The target is a DUF3244 domain-containing protein from Bacteroidaceae.

Target sequence: MKKVFLSIVLIFSMALTVKAEREGVFMRYYKYSDTETNNEVNRSLICIPVYVFYNSETRTVDIISEDESLNGEVYLYNFTGDIEGYSSSINTSFNILLDGCHIIRIEGDGWYAEGEIEV

Starting minibinder, 88 residues: NYGFDQMSNREKHRRIRRRLRRIARLIQAPPTEEGLAALEEDLRFLDAMLAYFAGRDLSEEQRRLMRHARLTRRNAEKAIERYRAALQ

The predicted pose of the binder on its target:
Amino acid sequence: MKKVFLSIVLIFSMALTVKAEREGVFMRYYKYSDTETNNEVNRSLICIPVYVFYNSETRTVDIISEDESLNGEVYLYNFTGDIEGYSSSINTSFNILLDGCHIIRIEGDGWYAEGEIEV
Amino acid sequence: NYGFDQMSNREKHRRIRRRLRRIARLIQAPPTEEGLAALEEDLRFLDAMLAYFAGRDLSEEQRRLMRHARLTRRNAEKAIERYRAALQ
Repeated sequence: MKKVFLSIVLIFSMALTVKAEREGVFMRYYKYSDTETNNEVNRSLICIPVYVFYNSETRTVDIISEDESLNGEVYLYNFTGDIEGYSSSINTSFNILLDGCHIIRIEGDGWYAEGEIEV
Repeated sequence: NYGFDQMSNREKHRRIRRRLRRIARLIQAPPTEEGLAALEEDLRFLDAMLAYFAGRDLSEEQRRLMRHARLTRRNAEKAIERYRAALQ
């Protein structure tokens, strides 16, 4: 009785932790340089309200923009270098088809971002 | 002959990005003869551009753009083969 109850609690606890596997993907953000001006700023980080999440349970990548005025495109590359996903909108989702390292590239107006997802 | 020496870096990068976007869209589009011709032209453009930048000192932005272009070129080659098979 007590041993069976403890096992059920442990299994239930493990199931709860599995459901919390949505993770933020670290993205590096860059601004395109303008070589025609002296005011060019080479910064590796800028404030862009675009976020990438990976859920390993569903194998889903979500790209979310909190600024509805941002236009851009999203590329998902698998470990072989093949495009597994493309979207002409920043707000999008992809299902991961292959295991291995994937690259997310986001192209905006005057900026871009890159991140990696280990599957 | 695309005239890269007569362009600013801004113009070069803009033209490169435009071609990469078209390739990505064509990869997902249904095969057409017009789409195949566009992919073949874009592949020629990318080959010329990669040759132009070969052996030059590249900025970090240019290195990332060339990496993106090489990946996209690979995908363009695969797309061309799919288009040809579908159009027979």

All structures and binding effects here are predicted from computer models, not measured.

## Mutant 1: positions 68 and 74

Engineered into the starting binder's third helix, H to F at position 68 and R to H at position 74 greatly tighten predicted binding. H68 packs against the target's Y75 and R105 and hydrogen bonds to Y77 and R105. F68 gives up those bonds and lies against target R105 and E107, whose long side chains may suit a nonpolar ring.

At position 74, a salt bridge to target D82 and a hydrogen bond to the T80 backbone give way to a hydrogen bond with D82 and contact with G81. Contacts along the binder's first helix also change. Neither substitution can take sole credit, and both carry forward in the incumbent, the best design so far.

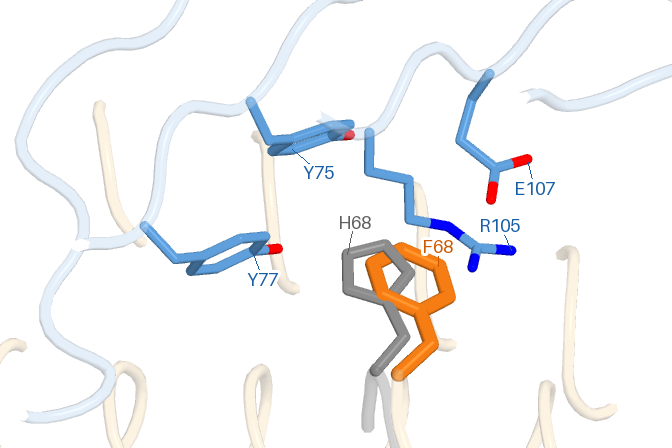
H to F at position 68, with the old side chain in gray, the new one in orange, and target Y75, Y77, R105 and E107 in blue. These views use one predicted model apiece and draw its polar contacts as dashes; the text follows the consensus of the predictions, so the two can differ.

## Mutant 2: positions 25 and 68

The bottom line on R to K at position 25 with F to L at position 68 is much poorer predicted binding. In the incumbent, R25 on the first helix forms a salt bridge with target E73, while F68 rests on target R105 and E107. Lysine keeps the charge and leucine stays nonpolar, yet the mutant has no reliable docked position. Losing the flat ring may matter, but the pair cannot show that.

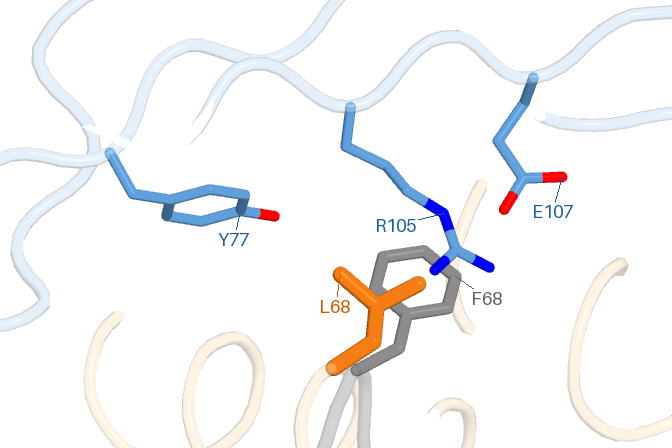
F to L at position 68, beside target Y77, R105 and E107.

## Mutant 3: position 64

R to N at position 64, in the third helix, is expected to improve binding. The arginine touches target Y30 and Y112 and hydrogen bonds to the latter. Asparagine stays against Y112 and hydrogen bonds to target R105 instead, while binder E61 gains contact with target Y32. A short, neutral amide is plausibly a better neighbor for R105 than another positive charge. This mutant becomes the incumbent.

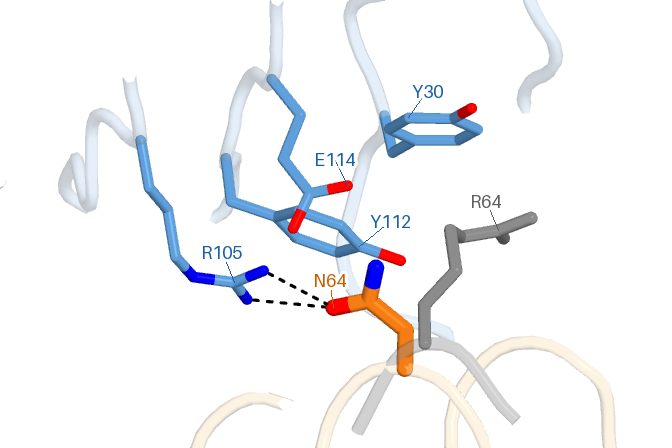
R to N at position 64, with target Y30, R105, Y112 and E114.

## Mutant 4: position 68

Introduced into the incumbent, F to Y at position 68 produces a large loss in predicted binding. The incumbent's F68 sits against target Y75, R105 and E107, whereas the tyrosine version cannot be placed with confidence. The only addition is a hydroxyl, which may lack either room or a hydrogen-bonding partner.

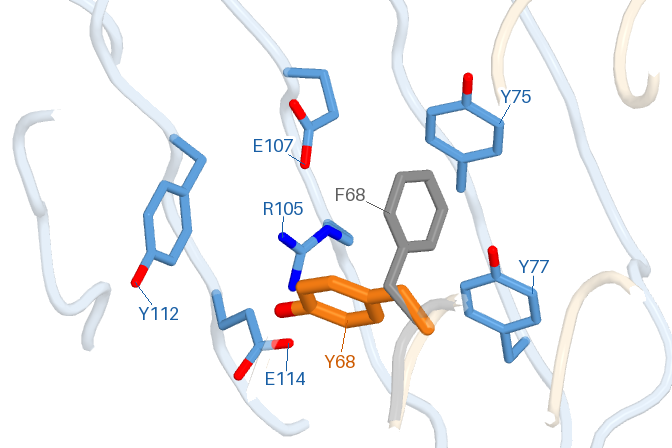
F to Y at position 68, overlaid on the incumbent's pose, near target Y75, R105 and E107.

## Mutant 5: position 68 again

Engineered into the incumbent, D in place of F at position 68 sharply loosens predicted binding, and no dependable complex emerges. Aspartate could in principle pair with target R105. However, it offers little surface to replace the ring's contacts with target Y75, R105 and E107, and E107 may repel it.

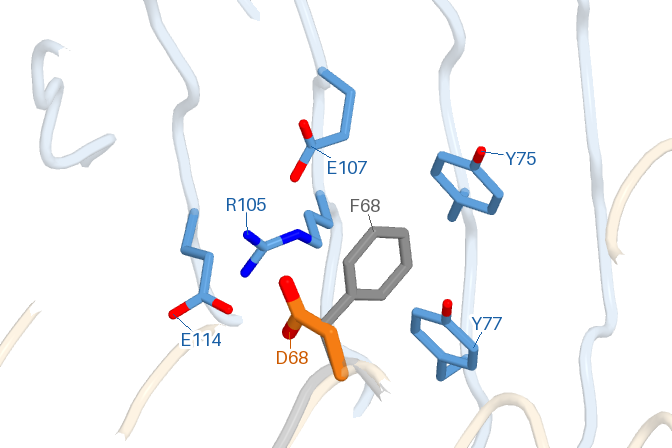
F to D at position 68, overlaid on the incumbent's pose, near target Y75, R105 and E107.

## Mutant 6: position 71

For L to V at position 71, the bottom line is much poorer predicted binding. From the third helix, leucine reaches target Y77 and G81. With valine, the binder's placement becomes uncertain. Valine is shorter and less comfortable in a helix, so this site probably needs leucine's reach or shape as well as its nonpolar character.

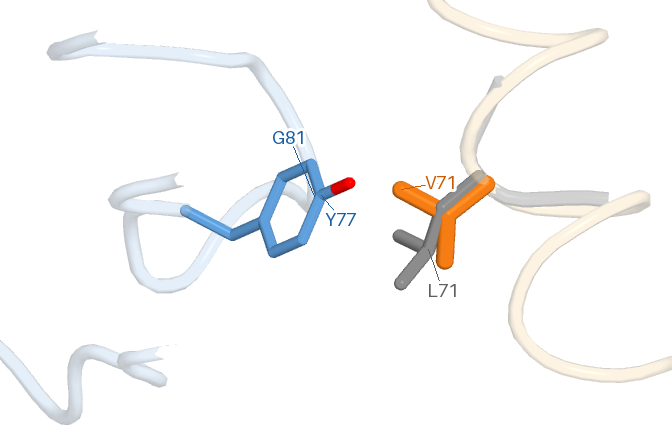
L to V at position 71, with target Y77 and G81.

## Mutant 7: positions 68 and 75

F to K at position 68 and N to R at position 75 are expected to weaken binding greatly. The binder's N75, on the third helix, hydrogen bonds to the target backbone at G81 and I83 and nestles against D82 and I83. Arginine may be too long for that arrangement, while lysine replaces the F68 ring with a positive charge near target R105. Either could explain why no convincing pose is found.

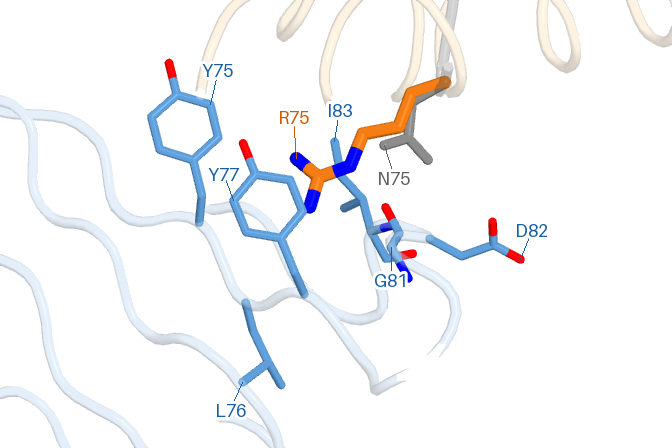
N to R at position 75, overlaid on the incumbent's pose, near target G81, D82 and I83.

## Mutant 8: positions 74 and 78

Introduced together, H to I at position 74 and K to Y at position 78 produce a steep loss in predicted binding. Both original third-helix residues engage target D82, H74 through a hydrogen bond and K78 through a salt bridge. Isoleucine's side chain cannot hydrogen bond and tyrosine has no positive charge. The mutant docks unreliably, perhaps because D82 loses both partners.

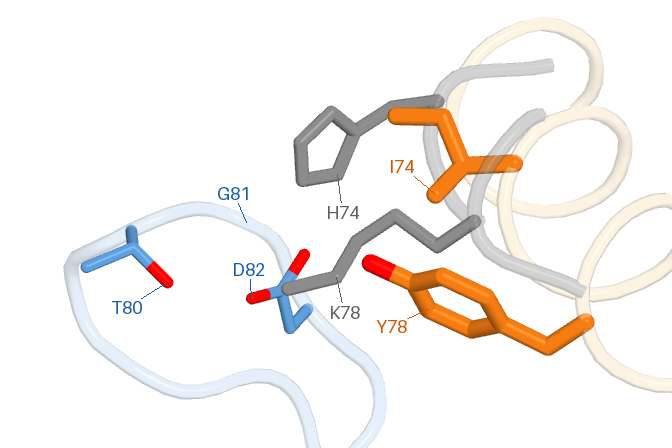
H to I at position 74 and K to Y at position 78, with target T80, G81 and D82.

## Mutant 9: positions 24 and 78

Built into the incumbent, A to L at position 24 and K to Y at position 78 loosen predicted binding considerably. On the first helix, A24 touches target Y75 and Y86, but leucine keeps only Y75. Y78 merely grazes target D82, and the salt bridge is gone.

Packing is also lost between binder R21 and target E73, and between binder F68 and target Y75. The larger leucine may wedge the surfaces apart, though its effect cannot be separated from the lost charge.

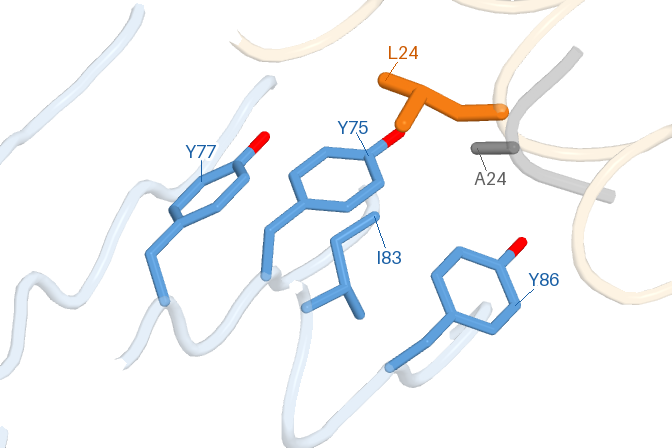
A to L at position 24, with target Y75, Y77, I83 and Y86.

## Mutant 10: positions 28 and 61

The verdict on Q to E at position 28 with E to F at position 61 is far poorer predicted binding, with no trustworthy pose. The first helix's Q28 leans on target Y86. The third helix's E61 contacts target Y32 and S33 and hydrogen bonds to the S33 backbone. Phenylalanine cannot make that bond, and a new charge beside Y86 may carry its own cost.

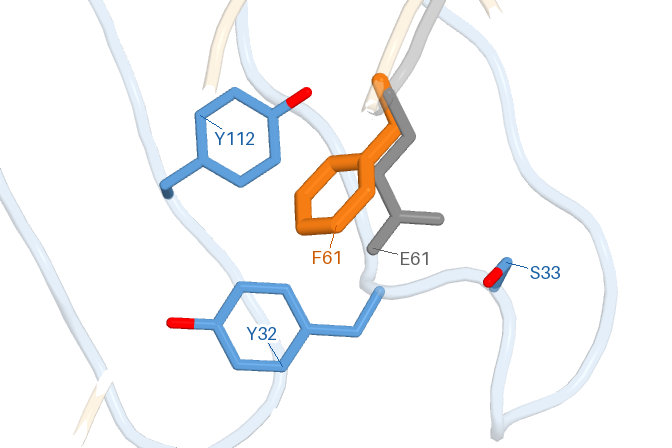
E to F at position 61, overlaid on the incumbent's pose, with target Y32, S33 and Y112.

## Mutant 11: positions 64 and 72

N to H at position 64 and T to S at position 72 are expected to weaken binding severely. N64 hydrogen bonds to target R105 and touches Y112, while T72, further along the same helix, only brushes target Y77. The mutant's docking is unresolved. Histidine may fit poorly beside R105, but a contribution from serine cannot be excluded.

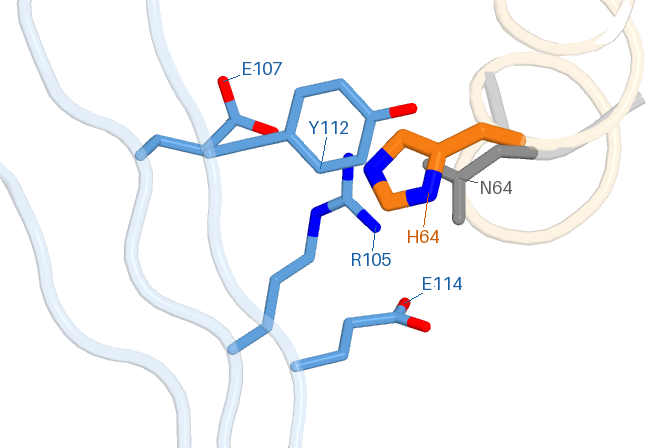
N to H at position 64, overlaid on the incumbent's pose, with target R105, E107, Y112 and E114.

## Mutant 12: positions 28 and 68

Introduced into the incumbent, Q to E at position 28 and F to Y at position 68 produce a large predicted loss in binding. No credible pose remains to show what replaces Q28's contact with target Y86, or F68's with target Y75, R105 and E107. Tyrosine alone is already very costly, so this says little about position 28.

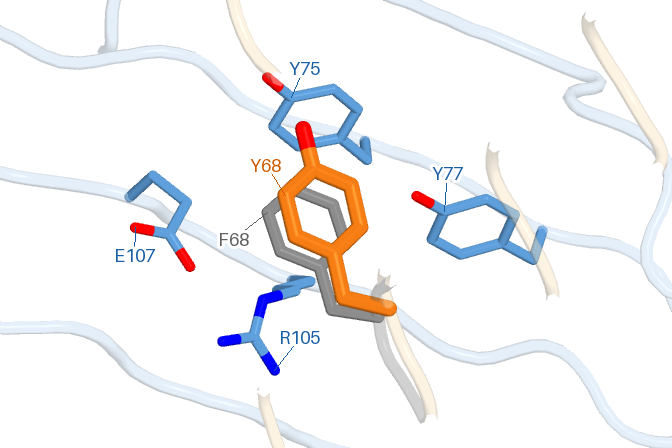
F to Y at position 68, overlaid on the incumbent's pose, with target Y75, Y77, R105 and E107.

## Mutant 13: positions 21 and 68

Engineered in together, R to K at position 21 and F to M at position 68 greatly loosen predicted binding and leave the pose in doubt. From the first helix, R21 forms salt bridges with target E73 and E107 and hydrogen bonds to the G108 backbone. Lysine may not span those partners as arginine's broad tip does, and flexible methionine may be a poor stand-in for the F68 ring.

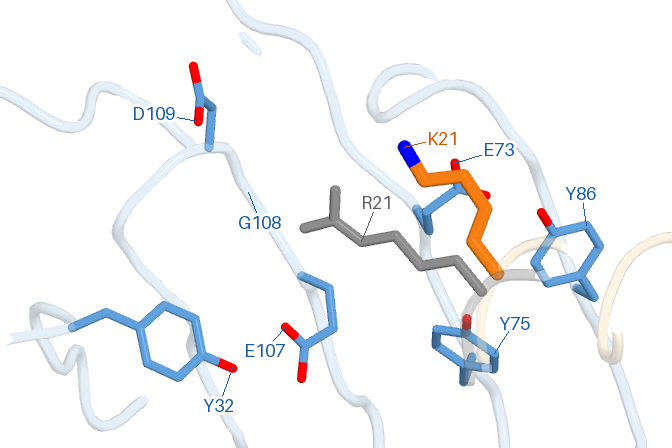
R to K at position 21, near target E73, E107 and G108.

## Mutant 14: positions 17 and 28

The bottom line on R to W at position 17 with Q to M at position 28 is much weaker predicted binding. These first-helix residues originally rest against target Y32 and Y86, respectively. Tryptophan and methionine often sit well against tyrosine, yet the mutant finds no reliable placement. The contacts do not explain why.

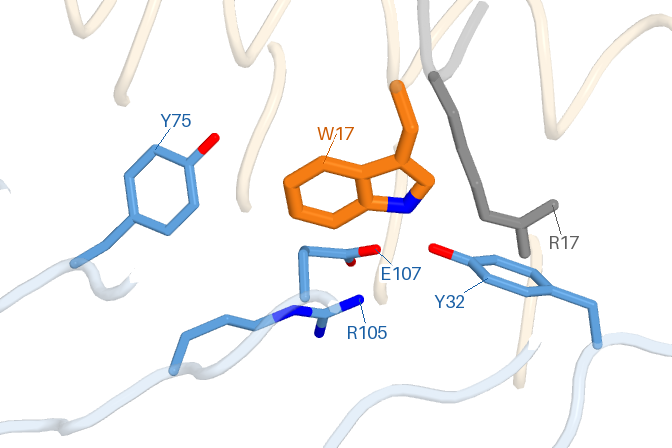
R to W at position 17, with target Y32, Y75, R105 and E107.

## Mutant 15: positions 20 and 25

L to A at position 20 and R to E at position 25, both in the first helix, are expected to improve binding. L20 has no consistent target contact, and R25 by now only skims target E73 and Y86. In the mutant, A20 meets target Y75, and E25 both touches and hydrogen bonds to target Y86.

The pose shifts as well. Binder S8 reaches target T35, and binder R10 gains contact with target Y32 and a backbone-to-backbone hydrogen bond with S33. In exchange, binder R17 leaves Y32, and binder R21 loses its bonds to target E107 and G108. The smaller alanine may let the helix resettle, but the gain belongs to the pair. Both join the incumbent.

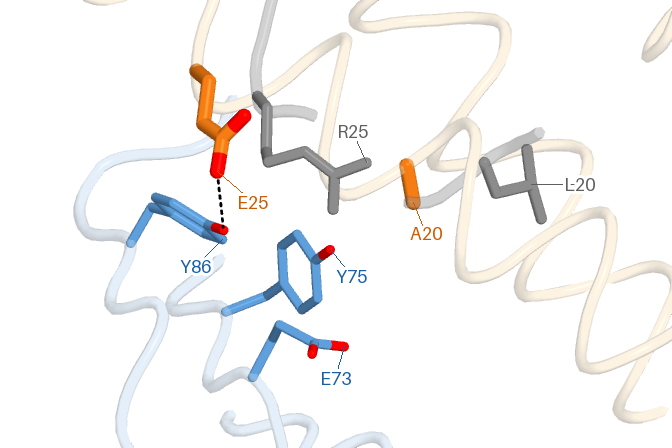
L to A at position 20 and R to E at position 25, with target E73, Y75 and Y86.

## Mutant 16: positions 13 and 68

Introduced into the new incumbent, H to N at position 13 and F to N at position 68 produce a loss in predicted binding. H13, on the first helix, touches target Y32 and hydrogen bonds to E107, whereas N13 has no lasting contact. The binder adopts a different pose, with N68 against target F79 rather than R105 and E107. One or both rings probably help hold the incumbent in place.

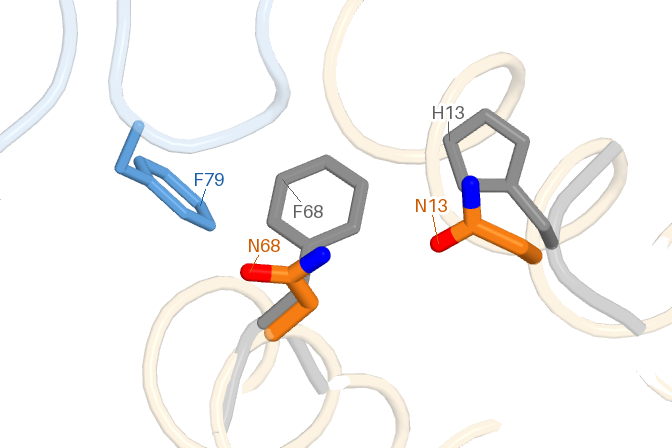
H to N at position 13 and F to N at position 68, with the old binder overlaid on the new pose and target F79 shown.

## The design and its interface

The best design overall is mutant 15, predicted to bind far better than the start. It carries L to A at position 20, R to E at 25, R to N at 64, H to F at 68 and R to H at 74.

Final sequence: NYGFDQMSNREKHRRIRRRARRIAELIQAPPTEEGLAALEEDLRFLDAMLAYFAGRDLSEEQRNLMRFARLTRHNAEKAIERYRAALQ

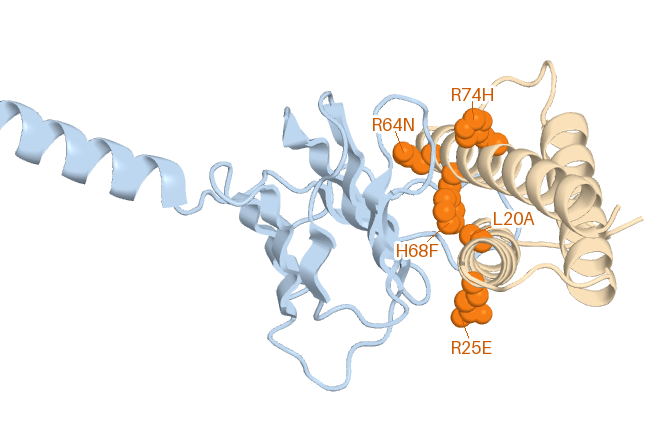
The final complex, with the target in pale blue, the binder in pale orange and the substituted side chains as orange spheres.

The predictions favor a binder that lays two helices across the target's strands and neighboring loops. Single substitutions give the clearest evidence, all on the third helix. They favor phenylalanine at 68 against target R105 and E107, leucine at 71 against target Y77, and a small, neutral asparagine at 64 beside target Y112. Contacts and paired substitutions also support polar side chains on either side: E61 bonding to target S33, N75 to the target backbone at G81 and I83, and H74 and K78 to target D82.

On the first helix, where every substitution comes in a pair, the predictions favor alanines at 20 and 24 against target Y75 and Y86, with E25 hydrogen bonding to Y86. Binder R17 and R21 pair with target E73, binder H13 with target E107, and binder R10 with target D34 and D109.

The predictions argue most directly against tyrosine or aspartate at 68 and valine at 71. More tentatively, they discourage other replacements for F68, added bulk at 24, and removing the polar partners of target D82.